A binder for this site on a DUF6883 domain-containing protein from Chromatiaceae faces two kinds of chemistry at once. A helix rich in arginine, lysine and histidine presents charged and polar groups, while nearby strands and loops expose aromatic and aliphatic side chains. The binder is an antibody Fv, and every structure and effect described here is a plausible but unverified prediction, computed rather than measured.

Target sequence: MRLPNANRAAIRPEKITHYLLSDDHPAGRHKARFFRACGFSKAAWKQLEAALLQHAVEHPVYEEQSTPFGVSYAIDGPLPSPDGRAPSIRAIWFLESGQNAPQFVTAYPLKARRN

Starting Fv: VH: EVQLQQSGPELVQPGASVKISCKTSGYPFTELEIHWVKQSHGKSLEWIGGIITEYAIASYKQSFKDKATLTVDKSSSTAYMELNSLTSEDSAVYYCATESGDYWGQGTLVTVSA VL: DILLTQSPAILSVSPGERVSFSCRASQSVGDFLHWFQQRINGSPRLLIEYADKLASGIPSRFSGSGSGTDFTLTINSVESEDIADYYCQQSLSHPPTFGSGTKLEIK

Folding the sequences together gives this model.
Amino acid sequence: MRLPNANRAAIRPEKITHYLLSDDHPAGRHKARFFRACGFSKAAWKQLEAALLQHAVEHPVYEEQSTPFGVSYAIDGPLPSPDGRAPSIRAIWFLESGQNAPQFVTAYPLKARRN
Amino acid sequence: EVQLQQSGPELVQPGASVKISCKTSGYPFTELEIHWVKQSHGKSLEWIGGIITEYAIASYKQSFKDKATLTVDKSSSTAYMELNSLTSEDSAVYYCATESGDYWGQGTLVTVSA
Amino acid sequence: DILLTQSPAILSVSPGERVSFSCRASQSVGDFLHWFQQRINGSPRLLIEYADKLASGIPSRFSGSGSGTDFTLTINSVESEDIADYYCQQSLSHPPTFGSGTKLEIK
């Protein structure tokens, strides 16, 4: 199964600049340290945006979870990175009930072993 | 500065449920991920689960999937954890915290006794 | 789950002494290893993040080192306010896990 409407998937820019690449975010700075170690940077934040959008298109849904407000989708797969590696990550997307564009929620590393 | 204020101590009977609140201030609630941690007397800290407040997406340690339920109320900037079917083994202090561990609530003592 | 083993369980030292706390991970956590202090009746307090980065507001007598599987928290000159339990925590692999803790006592 693939992410529904993956070609319409959207990421709010602040999710990249103030969360995934921000050392100061209370919920995100461990993730920020990981993505910076892979070579992503705030100055070139669109590289991470593009990588996450492509990851959502290229990889199958690992798990979906229904909520009162919509459905979350976990997508596991390698993320090509500026340092030349492709670490495995899980990206979480949310499709709100009645909407047609999945919204990016978060992403984090997986172990380098089997998914 | 993020602040986490938890509800007060609970004395409950075995088999009952308890719902602990964690009210946040000082940062936009929907940008937080709230984690819950158990500390039994004389034991270390144990992660229970976490909730992504923006979409109420909860995840749980396997051993707590049938014990704990995490919810949020965005209008009051409050996260909740409900513990069901309480036994003496559930007697502990429970903390809410931000994912990074920068900010912790003051803890909520739950005592389960007949 | 990644197991974090802290040793020793109890450290008993005199004021002004240098003390070190050990944390060993069952598999590499890179530098995603953090240290917390918990005073009696208190909440956990972040001391060191990412193995060696001093958290905001933490005295410079605290320091951390290590990477991969072996980590050390050091208090250069122990003060009476440092009486507490100390925990390591890893954040690389889900679920996050904590060490068993080391209690610091002052003679």

Numbering runs sequentially along each chain. Binder residues carry a VH or VL label, and unlabelled residues belong to the target. Each round is compared with the reference, the best design so far, beginning with the starting Fv.

Does the variant with VH tyrosine 55 to serine and VH alanine 58 to lysine bind more tightly than the reference? No, it is predicted to bind just as tightly, and is set aside. The serine keeps the tyrosine's contact with Phe94 but loses Val105. New backbone hydrogen bonds, from VH Ser55 to Thr67 and from VH Lys58 to Gln65, may offset the lost packing.

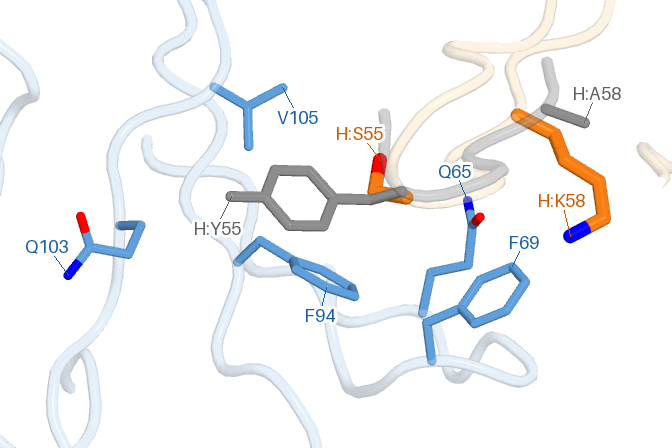
VH tyrosine 55 to serine and VH alanine 58 to lysine near Gln65, Phe94 and Val105, with old side chains gray, new ones orange and target residues blue. Only one of the repeated predictions is pictured each time, with dashes for its possible hydrogen bonds; a bond that most other predictions lack is treated as absent in the text.

Is the variant with VL phenylalanine 32 to leucine and VL histidine 34 to tyrosine predicted to bind more strongly? Yes, it appears to, and it becomes the reference. The leucine stays against Arg33 but gives up Phe34, while the tyrosine rests on His30 as the histidine did. Elsewhere, VH Glu33 gains a hydrogen bond to Tyr19, VH Ile57 reaches Phe94, and VL Lys53 no longer sits close to Arg33. Less repulsion between those positive charges may help, but neither substitution can be credited alone.

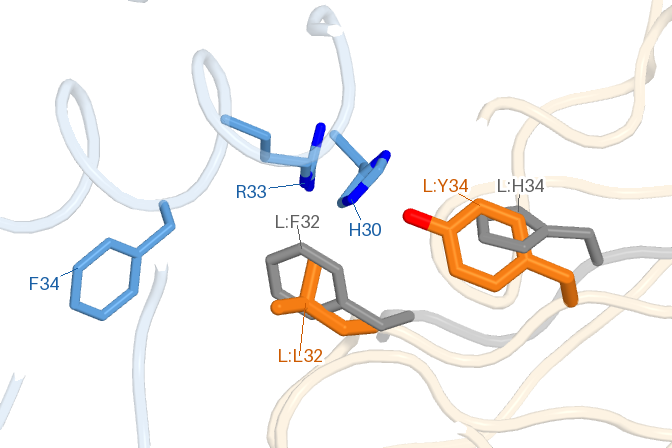
VL phenylalanine 32 to leucine and VL histidine 34 to tyrosine, with His30, Arg33 and Phe34.

Do VH threonine 98 to aspartate and VL tyrosine 50 to phenylalanine weaken or strengthen the grip? Neither: the modelled grip is essentially unchanged, and the reference stays. VH position 98 only grazes Pro26 either way. Without the hydroxyl, VL Phe50 loses a hydrogen bond to the Arg29 backbone, but its ring lies against Arg29, His30 and Arg33, which may compensate.

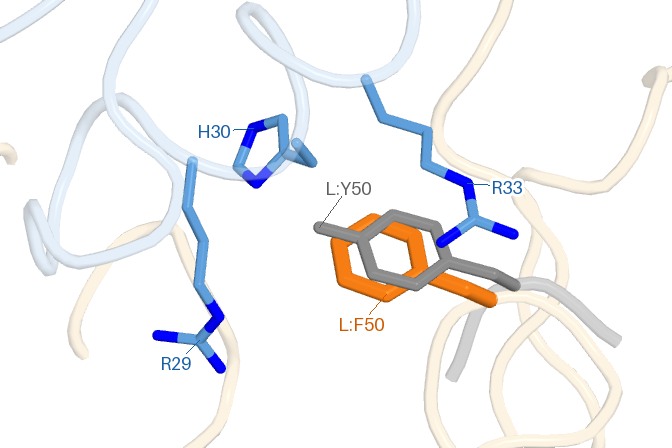
VL tyrosine 50 to phenylalanine, with Arg29, His30 and Arg33.

How do VH serine 100 to leucine and VL leucine 32 to phenylalanine change affinity? They are predicted to lower it, so neither is kept. VH Leu100 touches Arg29 and His30 but lacks the serine's hydrogen bonds to the Pro26 backbone, and VH Glu99 comes away from Ala27. VL Phe32 adds contact with His30 and Phe34. Extra nonpolar contact apparently fails to repay the lost polar bonds, though either substitution could be responsible.

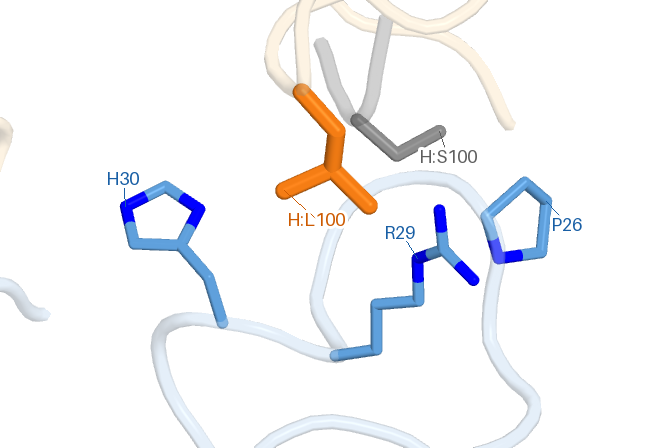
VH serine 100 to leucine, with Pro26, Arg29 and His30.

What is the verdict on VL leucine 32 to serine with VL serine 91 to threonine: tighter, looser or the same? The same, by prediction, and the reference stands. VL position 32 loses its contact with Arg33, and VL position 91 its faint touch on His30. Neither contact seems essential in this setting.

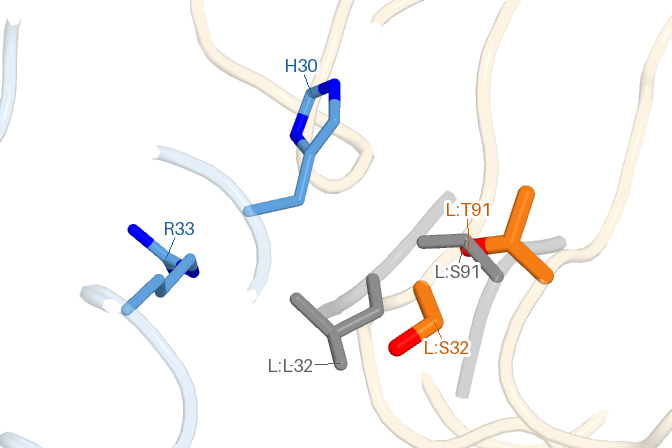
VL leucine 32 to serine and VL serine 91 to threonine, with His30 and Arg33.

Is VH serine 100 to aspartate with VL serine 93 to valine a gain, a loss or a wash? A predicted wash, which is not carried forward. The aspartate trades the serine's bonds to Pro26 for a salt bridge with Arg29 and hydrogen bonds to the Arg29 backbone and His30. The valine touches Leu110 as well as Lys111. Charged groups must shed water to pair, which may be why a new salt bridge brings no net benefit.

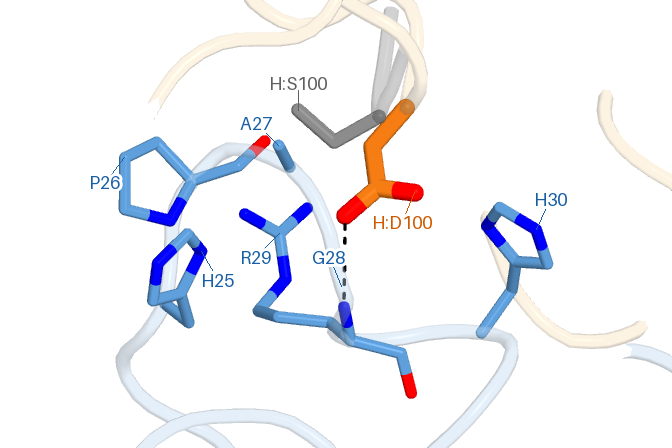
VH serine 100 to aspartate, with Pro26, Arg29 and His30.

Does the variant with VL glutamate 49 to histidine and VL serine 93 to tyrosine bind more tightly than the reference? No, its computed binding is about as tight, so the reference remains. The histidine gives up a framework salt bridge with Arg29, while the tyrosine extends the serine's Lys111 contact to Leu110. A loss and a gain may be cancelling.

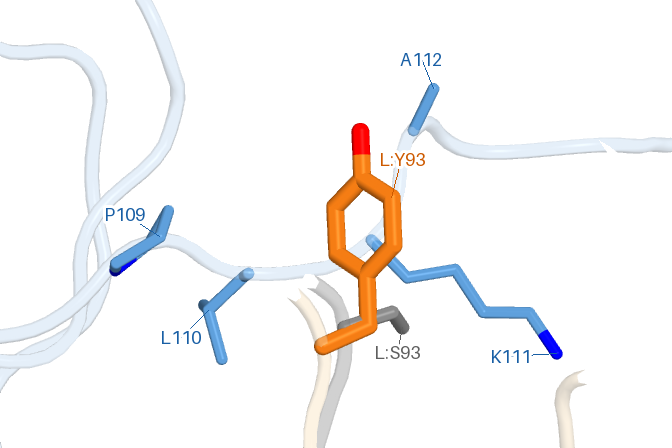
VL serine 93 to tyrosine, with Pro109, Leu110 and Lys111.

Is the variant with VH tyrosine 55 to isoleucine and VL glutamate 49 to glutamine predicted to bind more strongly? No, it appears to bind far more weakly, and is dropped. The tyrosine lay on Phe94 and Val105 and the glutamate paired with Arg29, but the variant cannot be placed reliably on the target. Both positions have tolerated other substitutions, so those old contacts alone do not explain the fall.

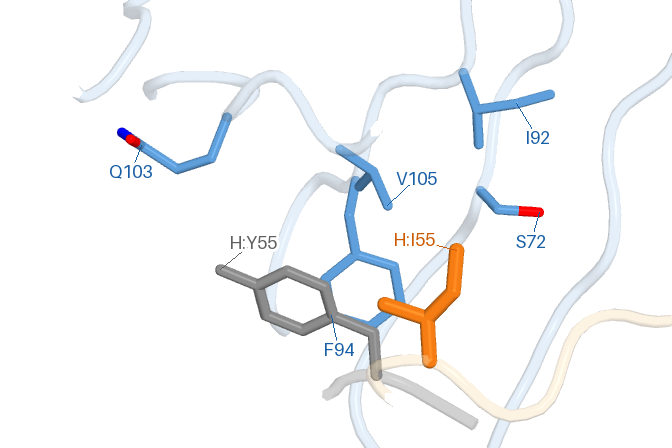
VH tyrosine 55 to isoleucine, with Ile92, Phe94 and Val105.

Do VH tyrosine 55 to leucine and VL serine 91 to proline weaken or strengthen the grip? Neither: the predicted grip is much the same, and the reference is retained. Leucine covers Phe94 and Val105 as tyrosine did, suggesting that this nonpolar patch does not require an aromatic partner. The proline rests on His30, which the serine only brushed, while VH Glu54 loses its salt bridge with Arg12.

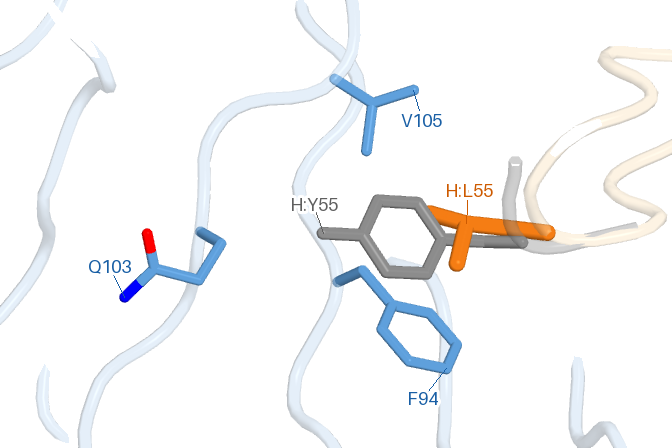
VH tyrosine 55 to leucine, with Phe94, Gln103 and Val105.

How do VH alanine 58 to threonine and VL tyrosine 50 to asparagine change affinity? They are expected to leave it about unchanged, and are not adopted. The threonine adds a side-chain hydrogen bond to Gln65. The asparagine replaces the tyrosine's packing and its bond to the Arg29 backbone with a hydrogen bond to Arg33. That arginine also switches its salt bridge from VL Asp31 to VL Glu49, so the polar network seems able to rearrange.

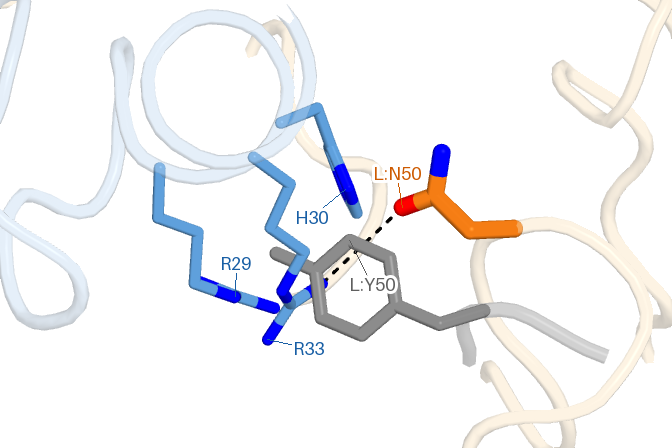
VL tyrosine 50 to asparagine, with Arg29, His30 and Arg33.

What is the verdict on VH glutamate 31 to methionine with VH glutamate 33 to tryptophan: tighter, looser or the same? Far looser, by prediction, and both are discarded. VH Glu31 only skimmed His25 and Ala27, whereas VH Glu33 paired with Lys31, hydrogen-bonded to Tyr19 and touched Ala27. No dependable bound structure emerges. A bulky, uncharged ring at the better-connected position is the likelier cause, though it is not tested alone.

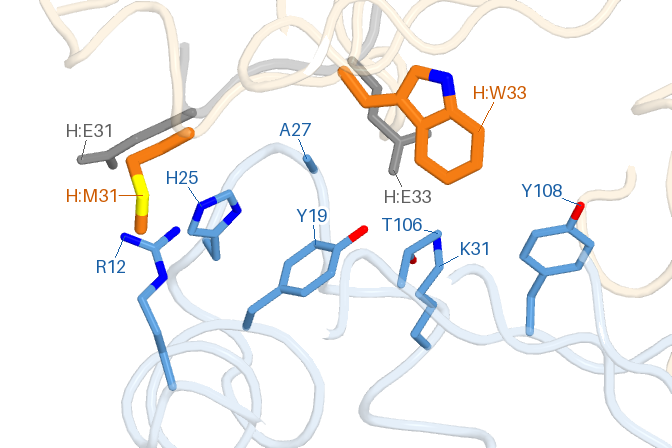
VH glutamate 33 to tryptophan and VH glutamate 31 to methionine, with Tyr19, His25, Ala27 and Lys31.

Is VH glutamate 99 to threonine with VL aspartate 31 to tryptophan a gain, a loss or a wash? A computed loss, so the reference holds. The threonine keeps contact with Ala27 but loses the salt bridge to Lys31. The tryptophan lies against Arg33 and Ala37, where the aspartate formed a salt bridge with Arg33. Removing two acids that face a basic helix plausibly costs more than the ring returns.

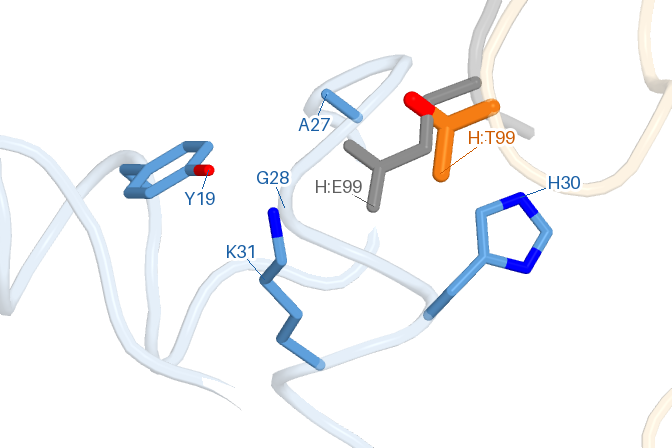
VH glutamate 99 to threonine, with Ala27, His30 and Lys31.

Does the variant with VL tyrosine 34 to serine and VL serine 91 to tyrosine bind more tightly than the reference? No, just as tightly in the model, and it is set aside. VL position 34 lets go of His30 as the new ring at VL position 91 settles against it. One tyrosine appears to stand in for the other.

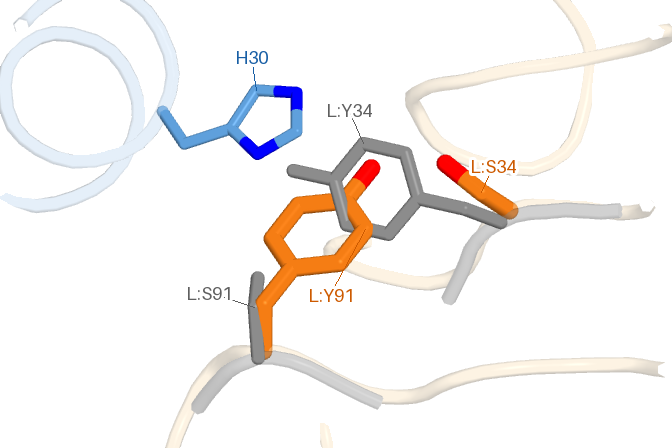
VL tyrosine 34 to serine and VL serine 91 to tyrosine, with His30.

Is the variant with VH tyrosine 55 to glycine and VH glutamate 99 to aspartate predicted to bind more strongly? No, it appears far weaker, and is not kept. Its placement is too uncertain to reveal new contacts. Glycine removes the side chain that covered Phe94 and Val105 and may loosen the loop, while the shorter aspartate may struggle to reach Lys31. Either or both could matter.

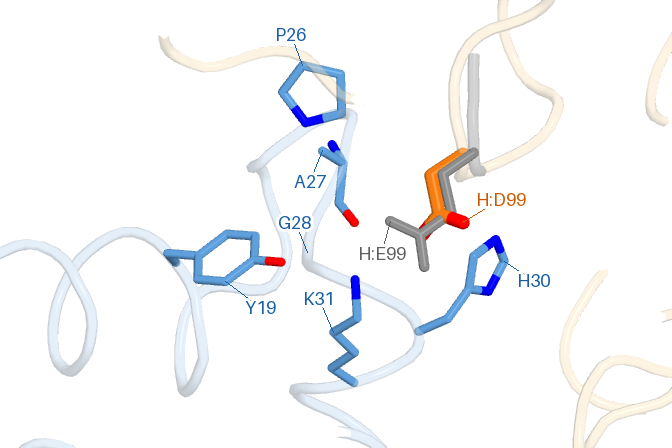
VH glutamate 99 to aspartate, with Tyr19, Ala27 and Lys31.

Do VH isoleucine 52 to glycine and VL tyrosine 50 to phenylalanine weaken or strengthen the grip? They weaken the predicted grip, leaving the reference in place. Glycine loses the isoleucine's contact with Val105, and the phenylalanine again exchanges a hydrogen bond for packing against Arg29. Since that exchange was tolerated in an earlier pairing, suspicion falls mainly on the missing isoleucine.

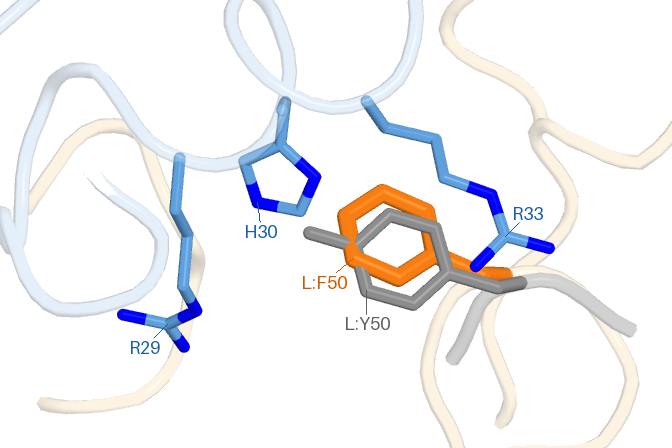
VL tyrosine 50 to phenylalanine, with Arg29, His30 and Arg33.

How do VH glutamate 33 to aspartate and VL aspartate 31 to tryptophan change affinity? They lower the predicted affinity sharply, and are dropped. No trustworthy complex is available to compare with the old salt bridges to Lys31 and Arg33. The same tryptophan featured in a milder loss earlier, which suggests that shortening VH Glu33 adds harm even though its charge is preserved.

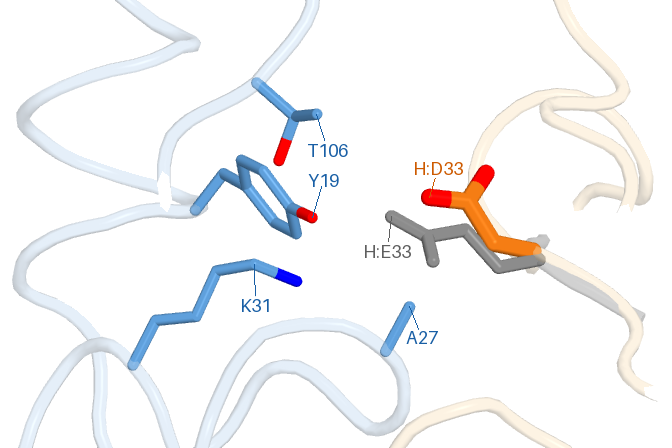
VH glutamate 33 to aspartate, with Tyr19, Ala27 and Lys31.

What is the verdict on VL tyrosine 34 to histidine with VL serine 93 to tyrosine: tighter, looser or the same? Far tighter, by prediction, and this variant becomes the reference. The restored histidine adds a hydrogen bond to its packing against His30, and VL Glu49 and VL Ser91 now bond to His30 too. VL Tyr93 spreads across Pro109, Leu110 and Lys111, where serine met only Lys111.

Polar partners around His30 and a broad ring on the loop may work together. Context seems to matter, because VL Tyr93 brought no net gain alongside VL His49, and VL His34 was already present in the weaker starting design alongside VL Phe32.

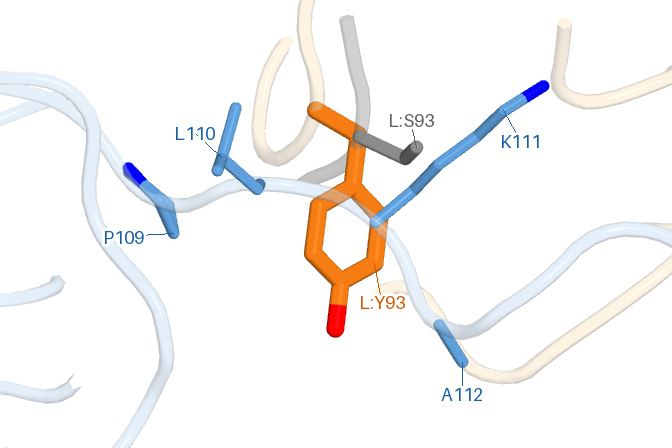
VL serine 93 to tyrosine, with Pro109, Leu110 and Lys111.

Is VL histidine 94 to proline with VL proline 96 to tyrosine a gain, a loss or a wash? A predicted gain, and both enter the reference. VL Pro94 lies against Tyr108 as the histidine did, and VL position 96 makes no lasting target contact before or after. The contacts do not explain the improvement, although moving a proline could change the shape or stiffness of CDR-L3.

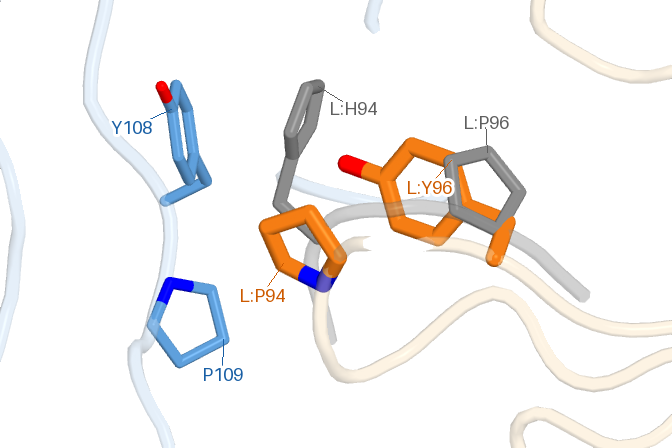
VL histidine 94 to proline and VL proline 96 to tyrosine, with Tyr108 and Pro109.

This variant is the best of the series, with a confidently modelled interface and far better predicted binding than the start. It differs from the start by VL Leu32, VL Tyr93, VL Pro94 and VL Tyr96, with VH unchanged.

Final Fv: VH: EVQLQQSGPELVQPGASVKISCKTSGYPFTELEIHWVKQSHGKSLEWIGGIITEYAIASYKQSFKDKATLTVDKSSSTAYMELNSLTSEDSAVYYCATESGDYWGQGTLVTVSA VL: DILLTQSPAILSVSPGERVSFSCRASQSVGDLLHWFQQRINGSPRLLIEYADKLASGIPSRFSGSGSGTDFTLTINSVESEDIADYYCQQSLYPPYTFGSGTKLEIK

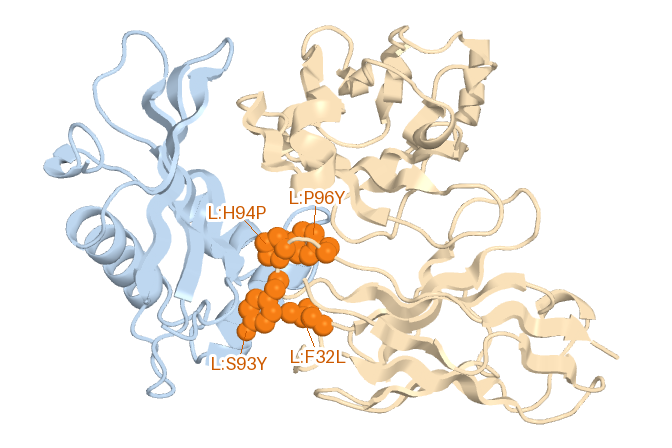
The whole final complex, with the target pale blue, the binder pale orange and the side chains that differ from the start as orange spheres.

Against the basic helix, the predictions favor acids: VH Glu33 and VH Glu99 for Lys31, VH Asp102 and VL Glu49 for Arg29, and VL Asp31 for Arg33. The glutamates facing Lys31 appear to need their length as well as their charge, since every variant that alters one fares worse, although each carries a second substitution. His30 seems best served by hydrogen-bonding partners at VL His34, VL Glu49 and VL Ser91. Nearby, VH position 100 accepts a small polar residue, serine or aspartate, while VL position 50 tolerates tyrosine, phenylalanine or asparagine.

On the strands around Ile92, Phe94 and Val105, the predictions favor nonpolar cover from VH Ile52, VH Tyr55 and VH Ile57, with leucine or serine also tolerated at VH position 55. Along Tyr108 to Lys111, they favor a CDR-L3 bearing the rings of VL Tyr93 and VL Pro94, accompanied by VL Tyr96. Judging from paired substitutions, they argue against shortening or removing the acids facing Lys31, and against tryptophan at VL position 31, leucine at VH position 100, glycine at VH position 52 or 55, and VH Ile55 combined with VL Gln49.